# Side-chain edits in a minibinder against a Micrococcaceae acetyltransferase

Target acetyltransferase sequence: MDTSAVTVRNNPGRQRYELLDGETVIGSAHWEPFEGPGGPQRIFYHTTVDDAYGGQGLASRLAREALDDTAGAGLTVVPVCPYIKKWLHSHPDHQQHAVAVRPEHLAAVPRHEQQ

Starting minibinder, 78 residues: SREEERIDMLHDILMDVLKKIGAVFTQEGYKGTERYRRVVKESKETLEKVKELVKDNPNLLALHEMAEENLIDFINSQ

Predicted starting complex, target first:
């Protein structure tokens, strides 16, 4: 599969970044806005890529582009999602845009039935 | 798919544990409450029930481990 046609966009109406193959959403990184003591934050709490597209570096591309866009908008990253947390650990140049997960962040994560 | 639905359900169960811990953990003096005791008991039961169901999915396993770490901090905090 030629991944050069895959794009990433922010869908604020659904509060998620989306991997797109044409018009098809093939992965997502869900976020929740949160007001932190240093200003506005995005809590990243669930990241997925469809199994059919696995093994092609797309989840890493989704994480990089989502976090770059978030930082470019002046927002801080809160990495509740284990994938994004691990990704940040292996990309020290992006760690300056993230803060540690705190109990108030966990409490703010939306429930599945509430979305 | 059925597997995607199962993964989403397990993810939501684990996030619910984390969310409940977070909500109580933010309150000063929480250890003296019945809510604290109930959340500790229910969280332990939930994490044990799903342990075998998540062990073969790396992302679910990592979330389970995060929930266990937060529960330990919850119990050990002042």
């Amino acid at each position: 599969m030629d991944t050069s046609a895959v794009t990433v966009r922010n869908n604020p109406g659904r509060q998620r970044y989306e991997l797109l193959d044409g018009e098809t959403v093939i992965g997502s990184a869900h976020w929740e806005p949160f007001e932190g003591p240093g200003g506005p934050q995005r809590i990243f709490y669930h990241t997925t890529v469809d199994d059919a597209y696995g093994g092609q570096g797309l989840a890493s591309r989704l994480a990089r582009e989502a976090l770059d866009d978030t930082a470019g908008a002046g927002l801080t990253v809160v990495p509740v999602c284990p994938y994004i947390k691990k990704w940040l650990h292996s990309h020290p140049d992006h760690q300056q845009h993230a803060v540690a997960v705190r109990p108030e962040h966990l409490a703010a994560v939306p429930r599945h039935e509430q979305q | 798919s059925r597997e995607e639905e199962r993964i989403d359900m397990l993810h939501d169960i684990l996030m619910d544990v984390l969310k409940k811990i977070g909500a109580v953990f933010t309150q000063e003096g929480y250890k003296g409450t019945e809510r604290y005791r109930r959340v500790v008991k229910e969280s332990k039961e939930t994490l044990e029930k799903v342990k075998e169901l998540v062990k073969d999915n790396p992302n679910l396993l990592a979330l389970h481990e995060m929930a266990e770490e937060n529960l330990i901090d919850f119990i050990n905090s002042q």

Every structure and binding effect described here was predicted by computation, not measured.

The starting binder met the target mainly through helix 1. Its His11 hydrogen-bonded to and lay against target His46, its Asp12 rested on target His112, and its Asp16 formed a salt bridge with target Arg111. Binder Met15, Leu18, Lys19, Phe25 and Thr26 followed a largely nonpolar target surface made of Val80 and residues from Pro103 to Val109. From helix 3, binder Ala62 and Leu63 covered target Pro82, and binder Met66 met target Val80.

Each mutant was made from, and compared with, the best design at that point, called the baseline.

## H11M

In the H11M mutant, the predicted interaction with the target was greatly weakened. Binder His11 had offered target His46 both a hydrogen bond and a flat ring to pack against. The mutant could not be placed reliably on the target, but methionine has neither feature, which plausibly explains the loss.

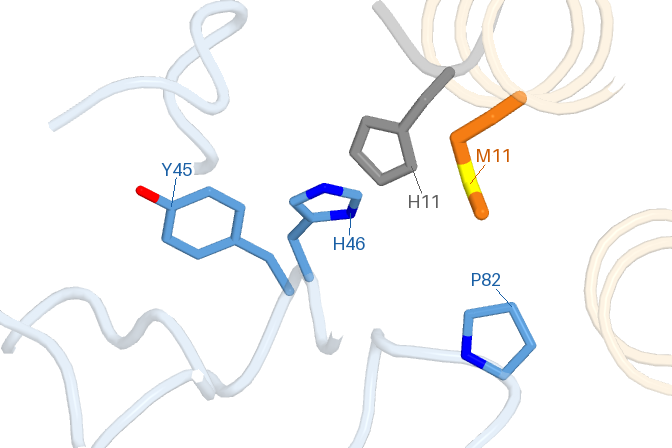
H11M near target Tyr45, His46 and Pro82, with the old side chain in gray, the new one in orange and target residues in blue. Only one of the repeated predictions is pictured each time, with dashes for its possible hydrogen bonds; the text goes by what most predictions agree on, which may be fewer bonds.

## H11S/D16L

The computed consequence of H11S/D16L for complex formation was a large loss. Serine is probably too short to reproduce the histidine's bond to target His46, and leucine has no charge to pair with target Arg111. No dependable complex emerged, and the blame could not be divided between the edits.

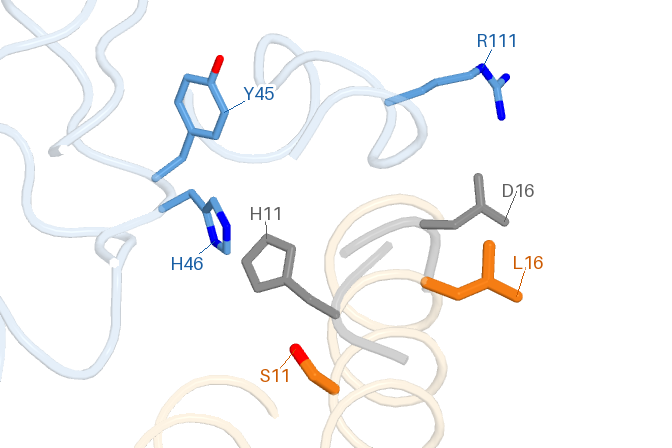
H11S/D16L with target Tyr45, His46 and Arg111.

## H11R/K19Y

Modeling suggested that H11R/K19Y loosened binding relative to the baseline. Besides removing the histidine, it replaced binder Lys19, which had hydrogen-bonded to the backbone of target Ala107 and Val109. A rigid tyrosine may be unable to reach both as a flexible lysine can, although the mutant's placement was too uncertain to show this.

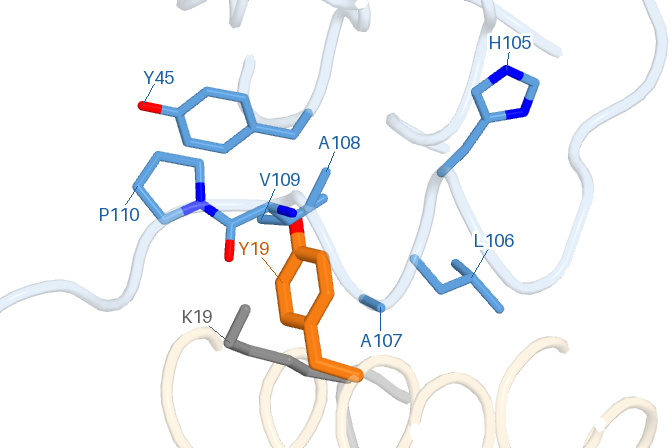
K19Y overlaid on the earlier design's pose, beside target Tyr45 and His105 through Pro110.

## L10Y/H11K

Carrying L10Y/H11K, the binder was predicted to bind far worse than the baseline. Binder Leu10 had made no lasting target contact, so suspicion fell on position 11, where lysine can donate hydrogen bonds but has no ring to set against target His46. Without a trustworthy model of the complex, harm from the tyrosine could not be excluded.

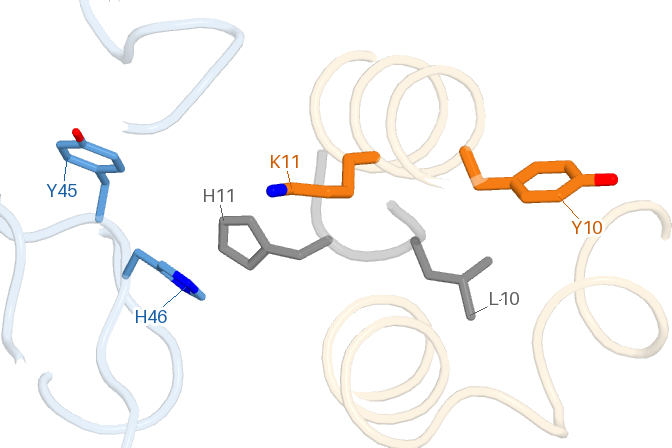
L10Y/H11K with target Tyr45 and His46.

## M15R/F25P

With M15R/F25P, the computed interaction was much weaker, and no clear binding arrangement was found. Binder Met15 had nestled against target Val80 and Val109, greasy neighbors poorly suited to a charged arginine. Proline removed the ring that had covered target Pro103 and, lacking a backbone NH, may have distorted helix 1. Either edit could have been responsible.

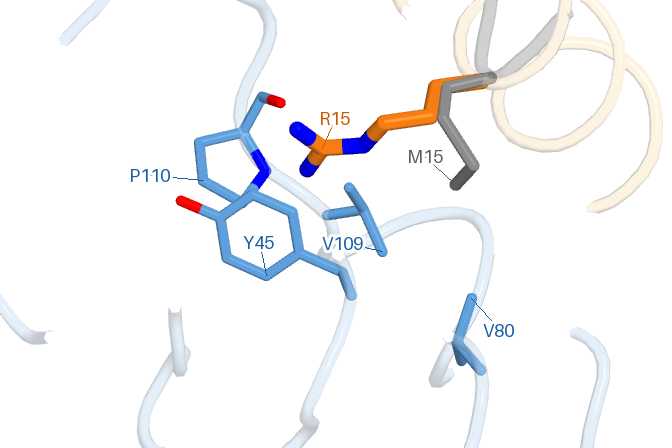
M15R superimposed on the earlier design's pose, with target Tyr45, Val80, Val109 and Pro110.

## H11T

For H11T, the predicted effect on complex formation was a large loss. Threonine retains a polar group, but its short, branched side chain probably could not span the distance to target His46, and it is less suited to a helix. This remained an inference, since the new contacts could not be established.

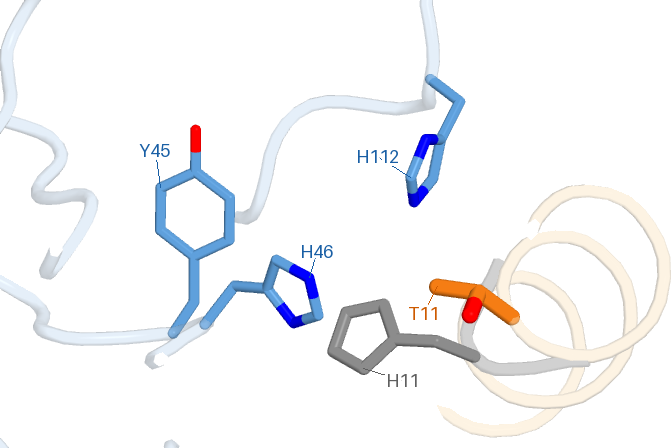
H11T with target Tyr45, His46 and His112.

## L18K

The calculations indicated that L18K loosened binding sharply against the baseline. Binder Leu18 had leaned on target Leu106, a simple hydrophobic pairing. The mutant's position was unresolved, but the likely cost was bringing a charge, which prefers water, up against that nonpolar side chain.

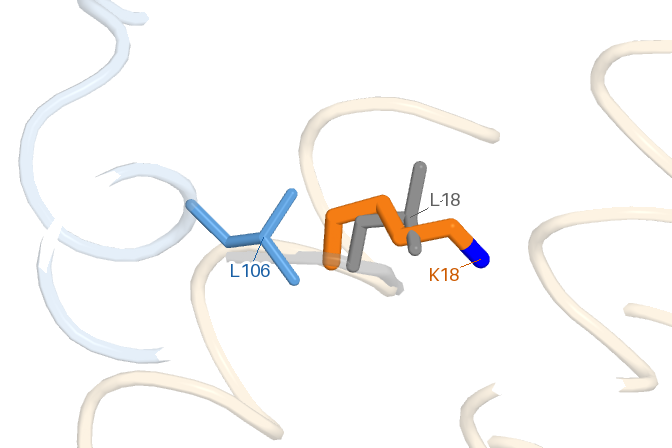
L18K laid over the earlier design's pose, next to target Leu106.

## D16N/N59I

A binder bearing D16N/N59I was expected to bind much less well than the baseline. Asparagine keeps roughly the shape of binder Asp16 but lacks the charge that attracted target Arg111. Binder Asn59, in helix 3, had no regular target partner, though isoleucine there might disturb the binder itself. The lost salt bridge was a reasonable suspect, but neither a single edit nor a reliable structure confirmed it.

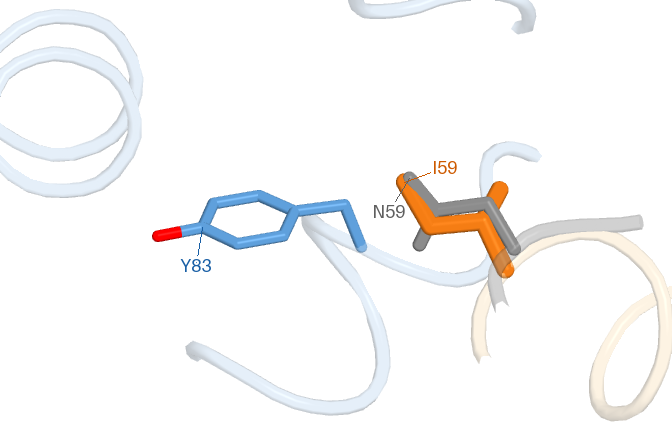
N59I with target Tyr83.

## T26R

In the T26R mutant, the modeled interaction was severely weakened. Binder Thr26 had fitted against target Pro103 and Glu104. Arginine might seem a natural partner for that glutamate, yet no convincing complex formed. A compact side chain may matter more here than a complementary charge.

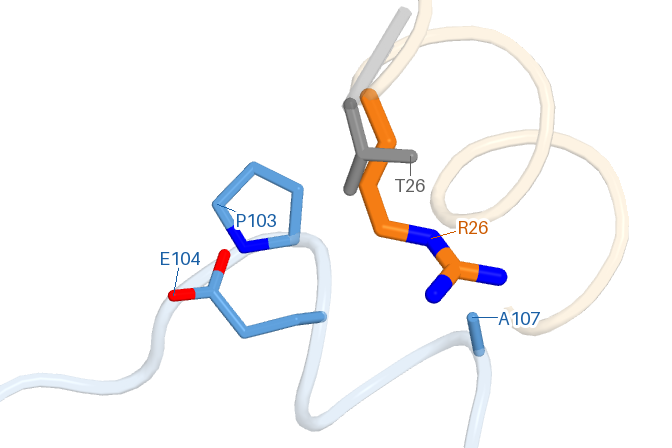
T26R with target Pro103, Glu104 and Ala107.

## H11L

H11L brought a large predicted loss in complex formation and left the binder without a well-defined placement. Leucine favors helices and approaches histidine in size, but its side chain cannot hydrogen-bond to target His46. Together with the methionine and threonine mutants, this suggested that binder position 11 needed shape and polarity together.

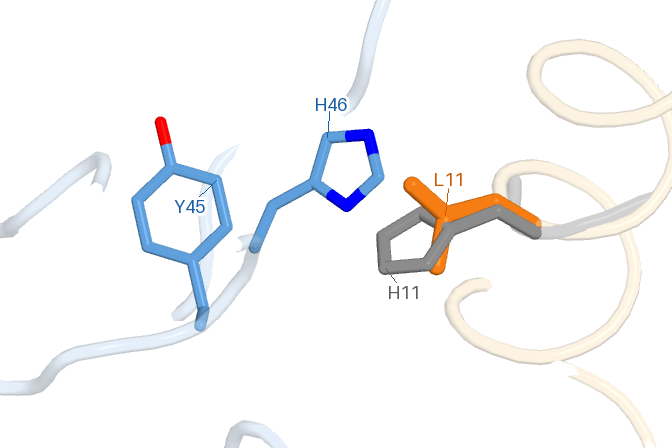
H11L mapped onto the earlier design's pose, with target Tyr45 and His46.

## M15F

Modeling pointed to far looser binding for M15F than for the baseline. The edit kept binder position 15 hydrophobic, so greasiness alone did not appear to satisfy target Val80 and Val109. Methionine can bend around branched valines in ways a rigid ring cannot, a possible explanation that the uncertain mutant structure could not verify.

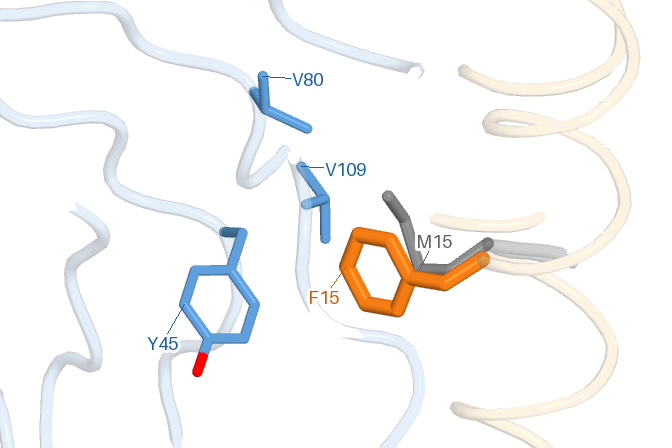
M15F with target Tyr45, Val80 and Val109.

## L18F/A23S

Carrying L18F/A23S, the binder had far poorer predicted binding than the baseline. Phenylalanine may have crowded target Leu106, while serine put a hydroxyl where binder Ala23 had only grazed target Ala107. The model settled on no credible arrangement, and the two effects could not be separated.

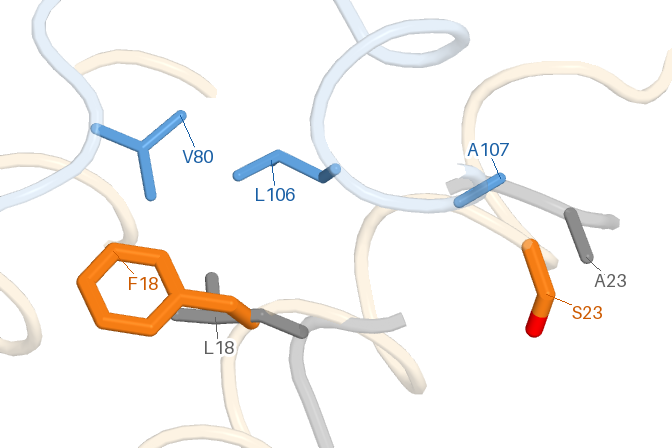
L18F/A23S with target Val80, Leu106 and Ala107.

## G22E

With G22E, the predicted interaction was greatly diminished. Binder Gly22 had only brushed target Pro103, Leu106 and Ala107, but light contact at a glycine can mean that there is little room for a side chain. Glutamate probably forced bulk and charge into that nonpolar gap, though its contacts could not be determined. The starting design remained the baseline.

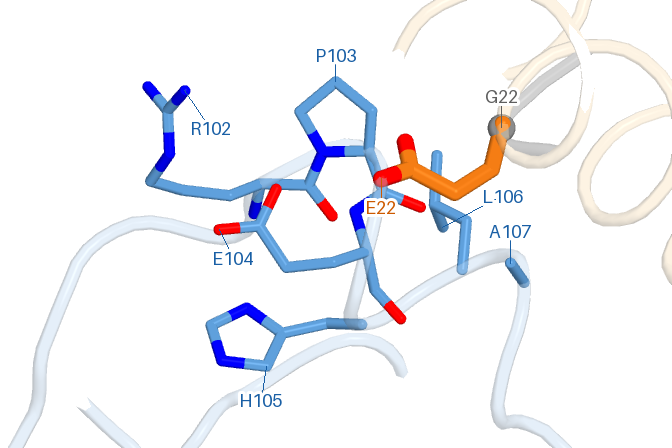
G22E set onto the earlier design's pose, facing target Arg102 through Ala107.

## I7K/D12N

The computed consequence of I7K/D12N for complex formation was a large gain. Binder Ile7 had lacked a steady partner, whereas Lys7 formed a salt bridge with Asp51 in a target loop. Binder Asn12 only skimmed target His112, on which Asp12 had rested, and the binder shifted on the target.

The new charge pair was an appealing explanation, since lysine's long side chain can reach an acidic group beyond the range of isoleucine. Neither edit was tested alone, however, so the credit belonged to the pair. Both were carried forward in the new baseline.

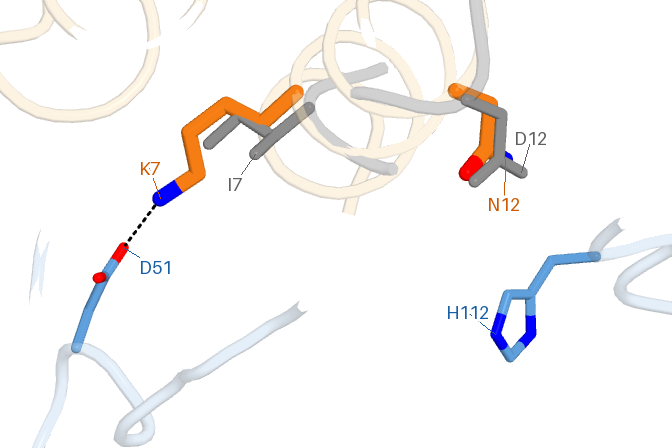
I7K/D12N with target Asp51 and His112.

## H11R/K19Y on the I7K/D12N background

The calculations suggested that H11R/K19Y greatly loosened binding relative to this baseline. After the shift, binder His11 had still engaged target His46, and binder Lys19 had kept its backbone hydrogen bonds while leaning on target Val109 instead of Ala107. Replacing both again left no reliable complex, so the earlier gain apparently could not make up for them.

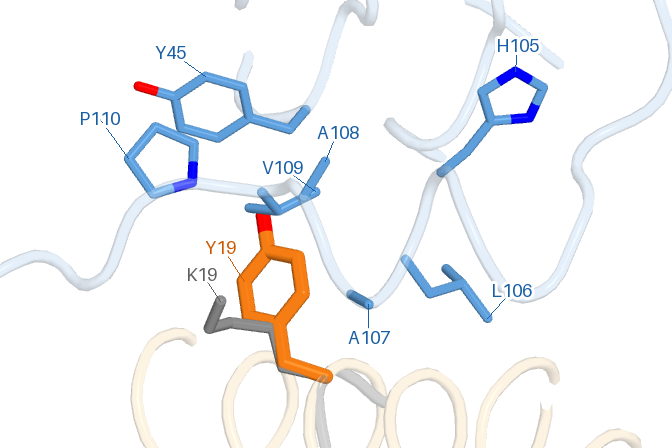
K19Y placed on the earlier design's pose, alongside target Tyr45 and His105 through Pro110.

## E4Q

Carrying E4Q, the binder was predicted to bind about as well as the baseline. Binder Glu4 had been close to the similarly negative target Asp51, and the neutral Gln4 made no persistent target contact. The repulsion may have cost little, perhaps because water screened it. The edit was not kept.

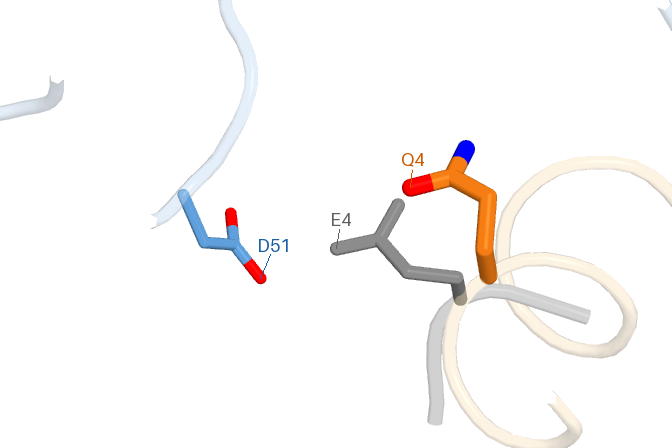
E4Q with target Asp51.

## F25M

In the F25M mutant, the predicted interaction with the target was strengthened. Binder Met25 lay against target Pro103, as phenylalanine had. The new contacts appeared farther back along helix 1, where binder Asp8 met target His112 and binder Asn12 hydrogen-bonded to that residue's backbone. The more flexible methionine may have let the helix settle differently, although the local contact alone did not explain the gain. F25M joined I7K/D12N in the baseline.

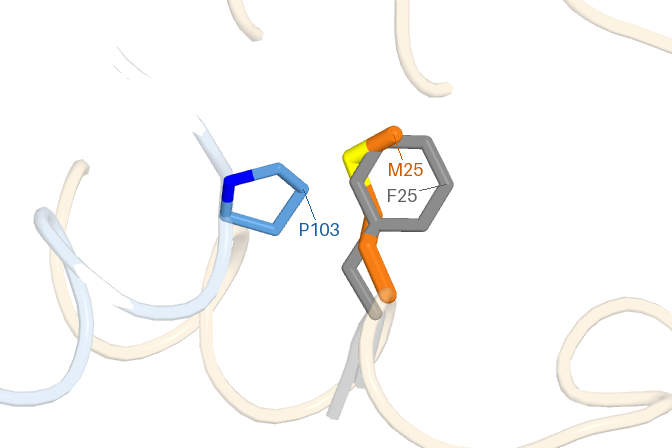
F25M with target Pro103.

## R2K/M15F

For R2K/M15F, the modeled result was a large loss in complex formation. Binder position 2 had no stable target contact with either side chain. Binder Phe15 still touched target Val80 and Val109 and also reached target Tyr45, so the contacts did not account for the loss. Because M15F alone had fared badly in the starting design, the ring was the likelier cause: touching more of the target need not mean fitting it better.

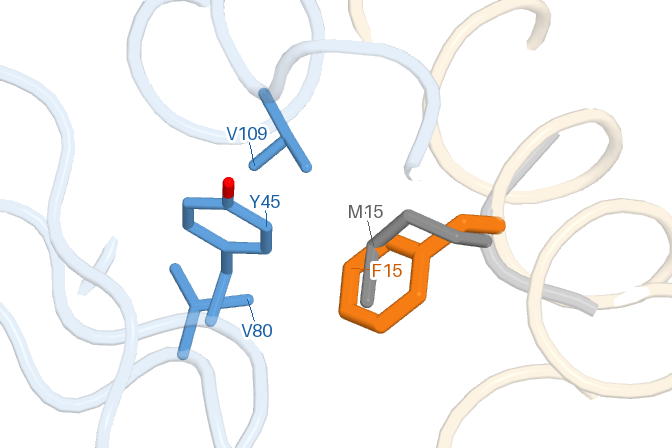
M15F among target Tyr45, Val80 and Val109.

## A62R/L63F

The modeled complex suggested that A62R/L63F loosened binding compared with the baseline. Both helix 3 positions stayed against target Pro82, but binder Arg62 also pressed on target Lys86, bringing positive charges together. Elsewhere, binder Asp8 lost its contact with target His112. Repulsion, added bulk or both may have nudged the binder, and the edits were not retained.

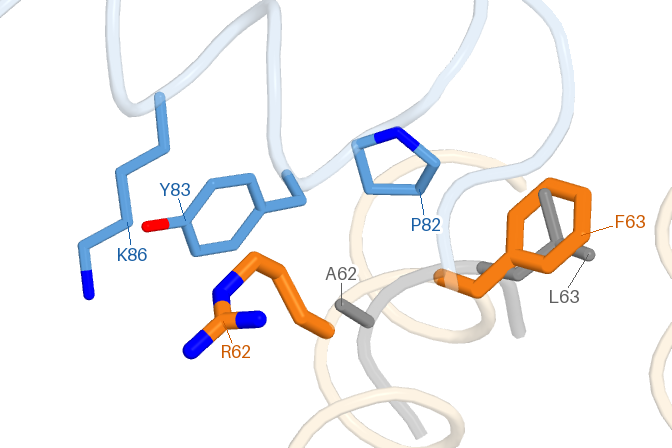
A62R/L63F with target Pro82, Tyr83 and Lys86.

## I7K/D12N/F25M

The best design overall carried I7K/D12N/F25M. It was predicted to bind far better than the start, and its interface was modeled with confidence.

Its sequence: SREEERKDMLHNILMDVLKKIGAVMTQEGYKGTERYRRVVKESKETLEKVKELVKDNPNLLALHEMAEENLIDFINSQ

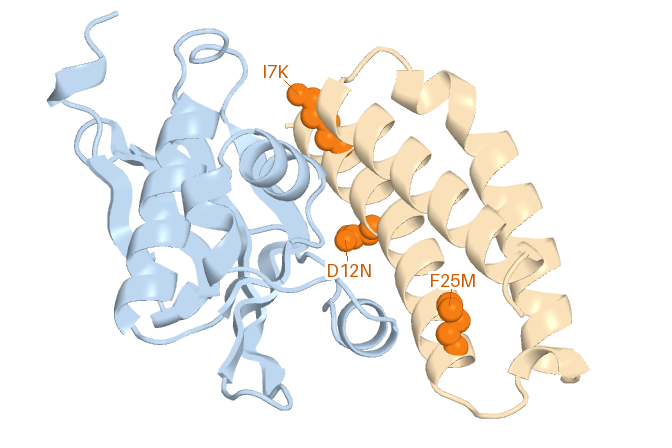
The whole final complex, with the target in pale blue, the binder in pale orange and the I7K/D12N/F25M side chains as orange spheres.

## What this target wants from a binder

The predictions favored well-placed polar side chains along binder helix 1: histidine at 11 for target His46, a negative charge at 16 for target Arg111, and lysine at 19 for the backbone of target Ala107 and Val109. Support was strongest for His11, since positions 16 and 19 were only changed alongside other edits. Binder Lys7 and Asn12 were favored as a pair, engaging target Asp51 and His112 respectively, with binder Asp8 also resting on His112.

On the nonpolar surface, the predictions favored flexible or compact side chains. Methionine suited binder position 15, against target Val80 and Val109, and position 25, against target Pro103. Binder Gly22 and Thr26 were best left small, and Leu18 was worth keeping, although it was no longer among the final design's steady contacts. Binder Ala62, Leu63 and Met66 completed the interface around target Pro82.

The predictions argued against replacing binder His11, placing a phenylalanine ring at 15, or introducing long charged side chains at 18, 22 or 26. With less certainty, because the evidence came from paired edits, they also disfavored proline within helix 1 and extra bulk or positive charge near target Pro82 and Lys86.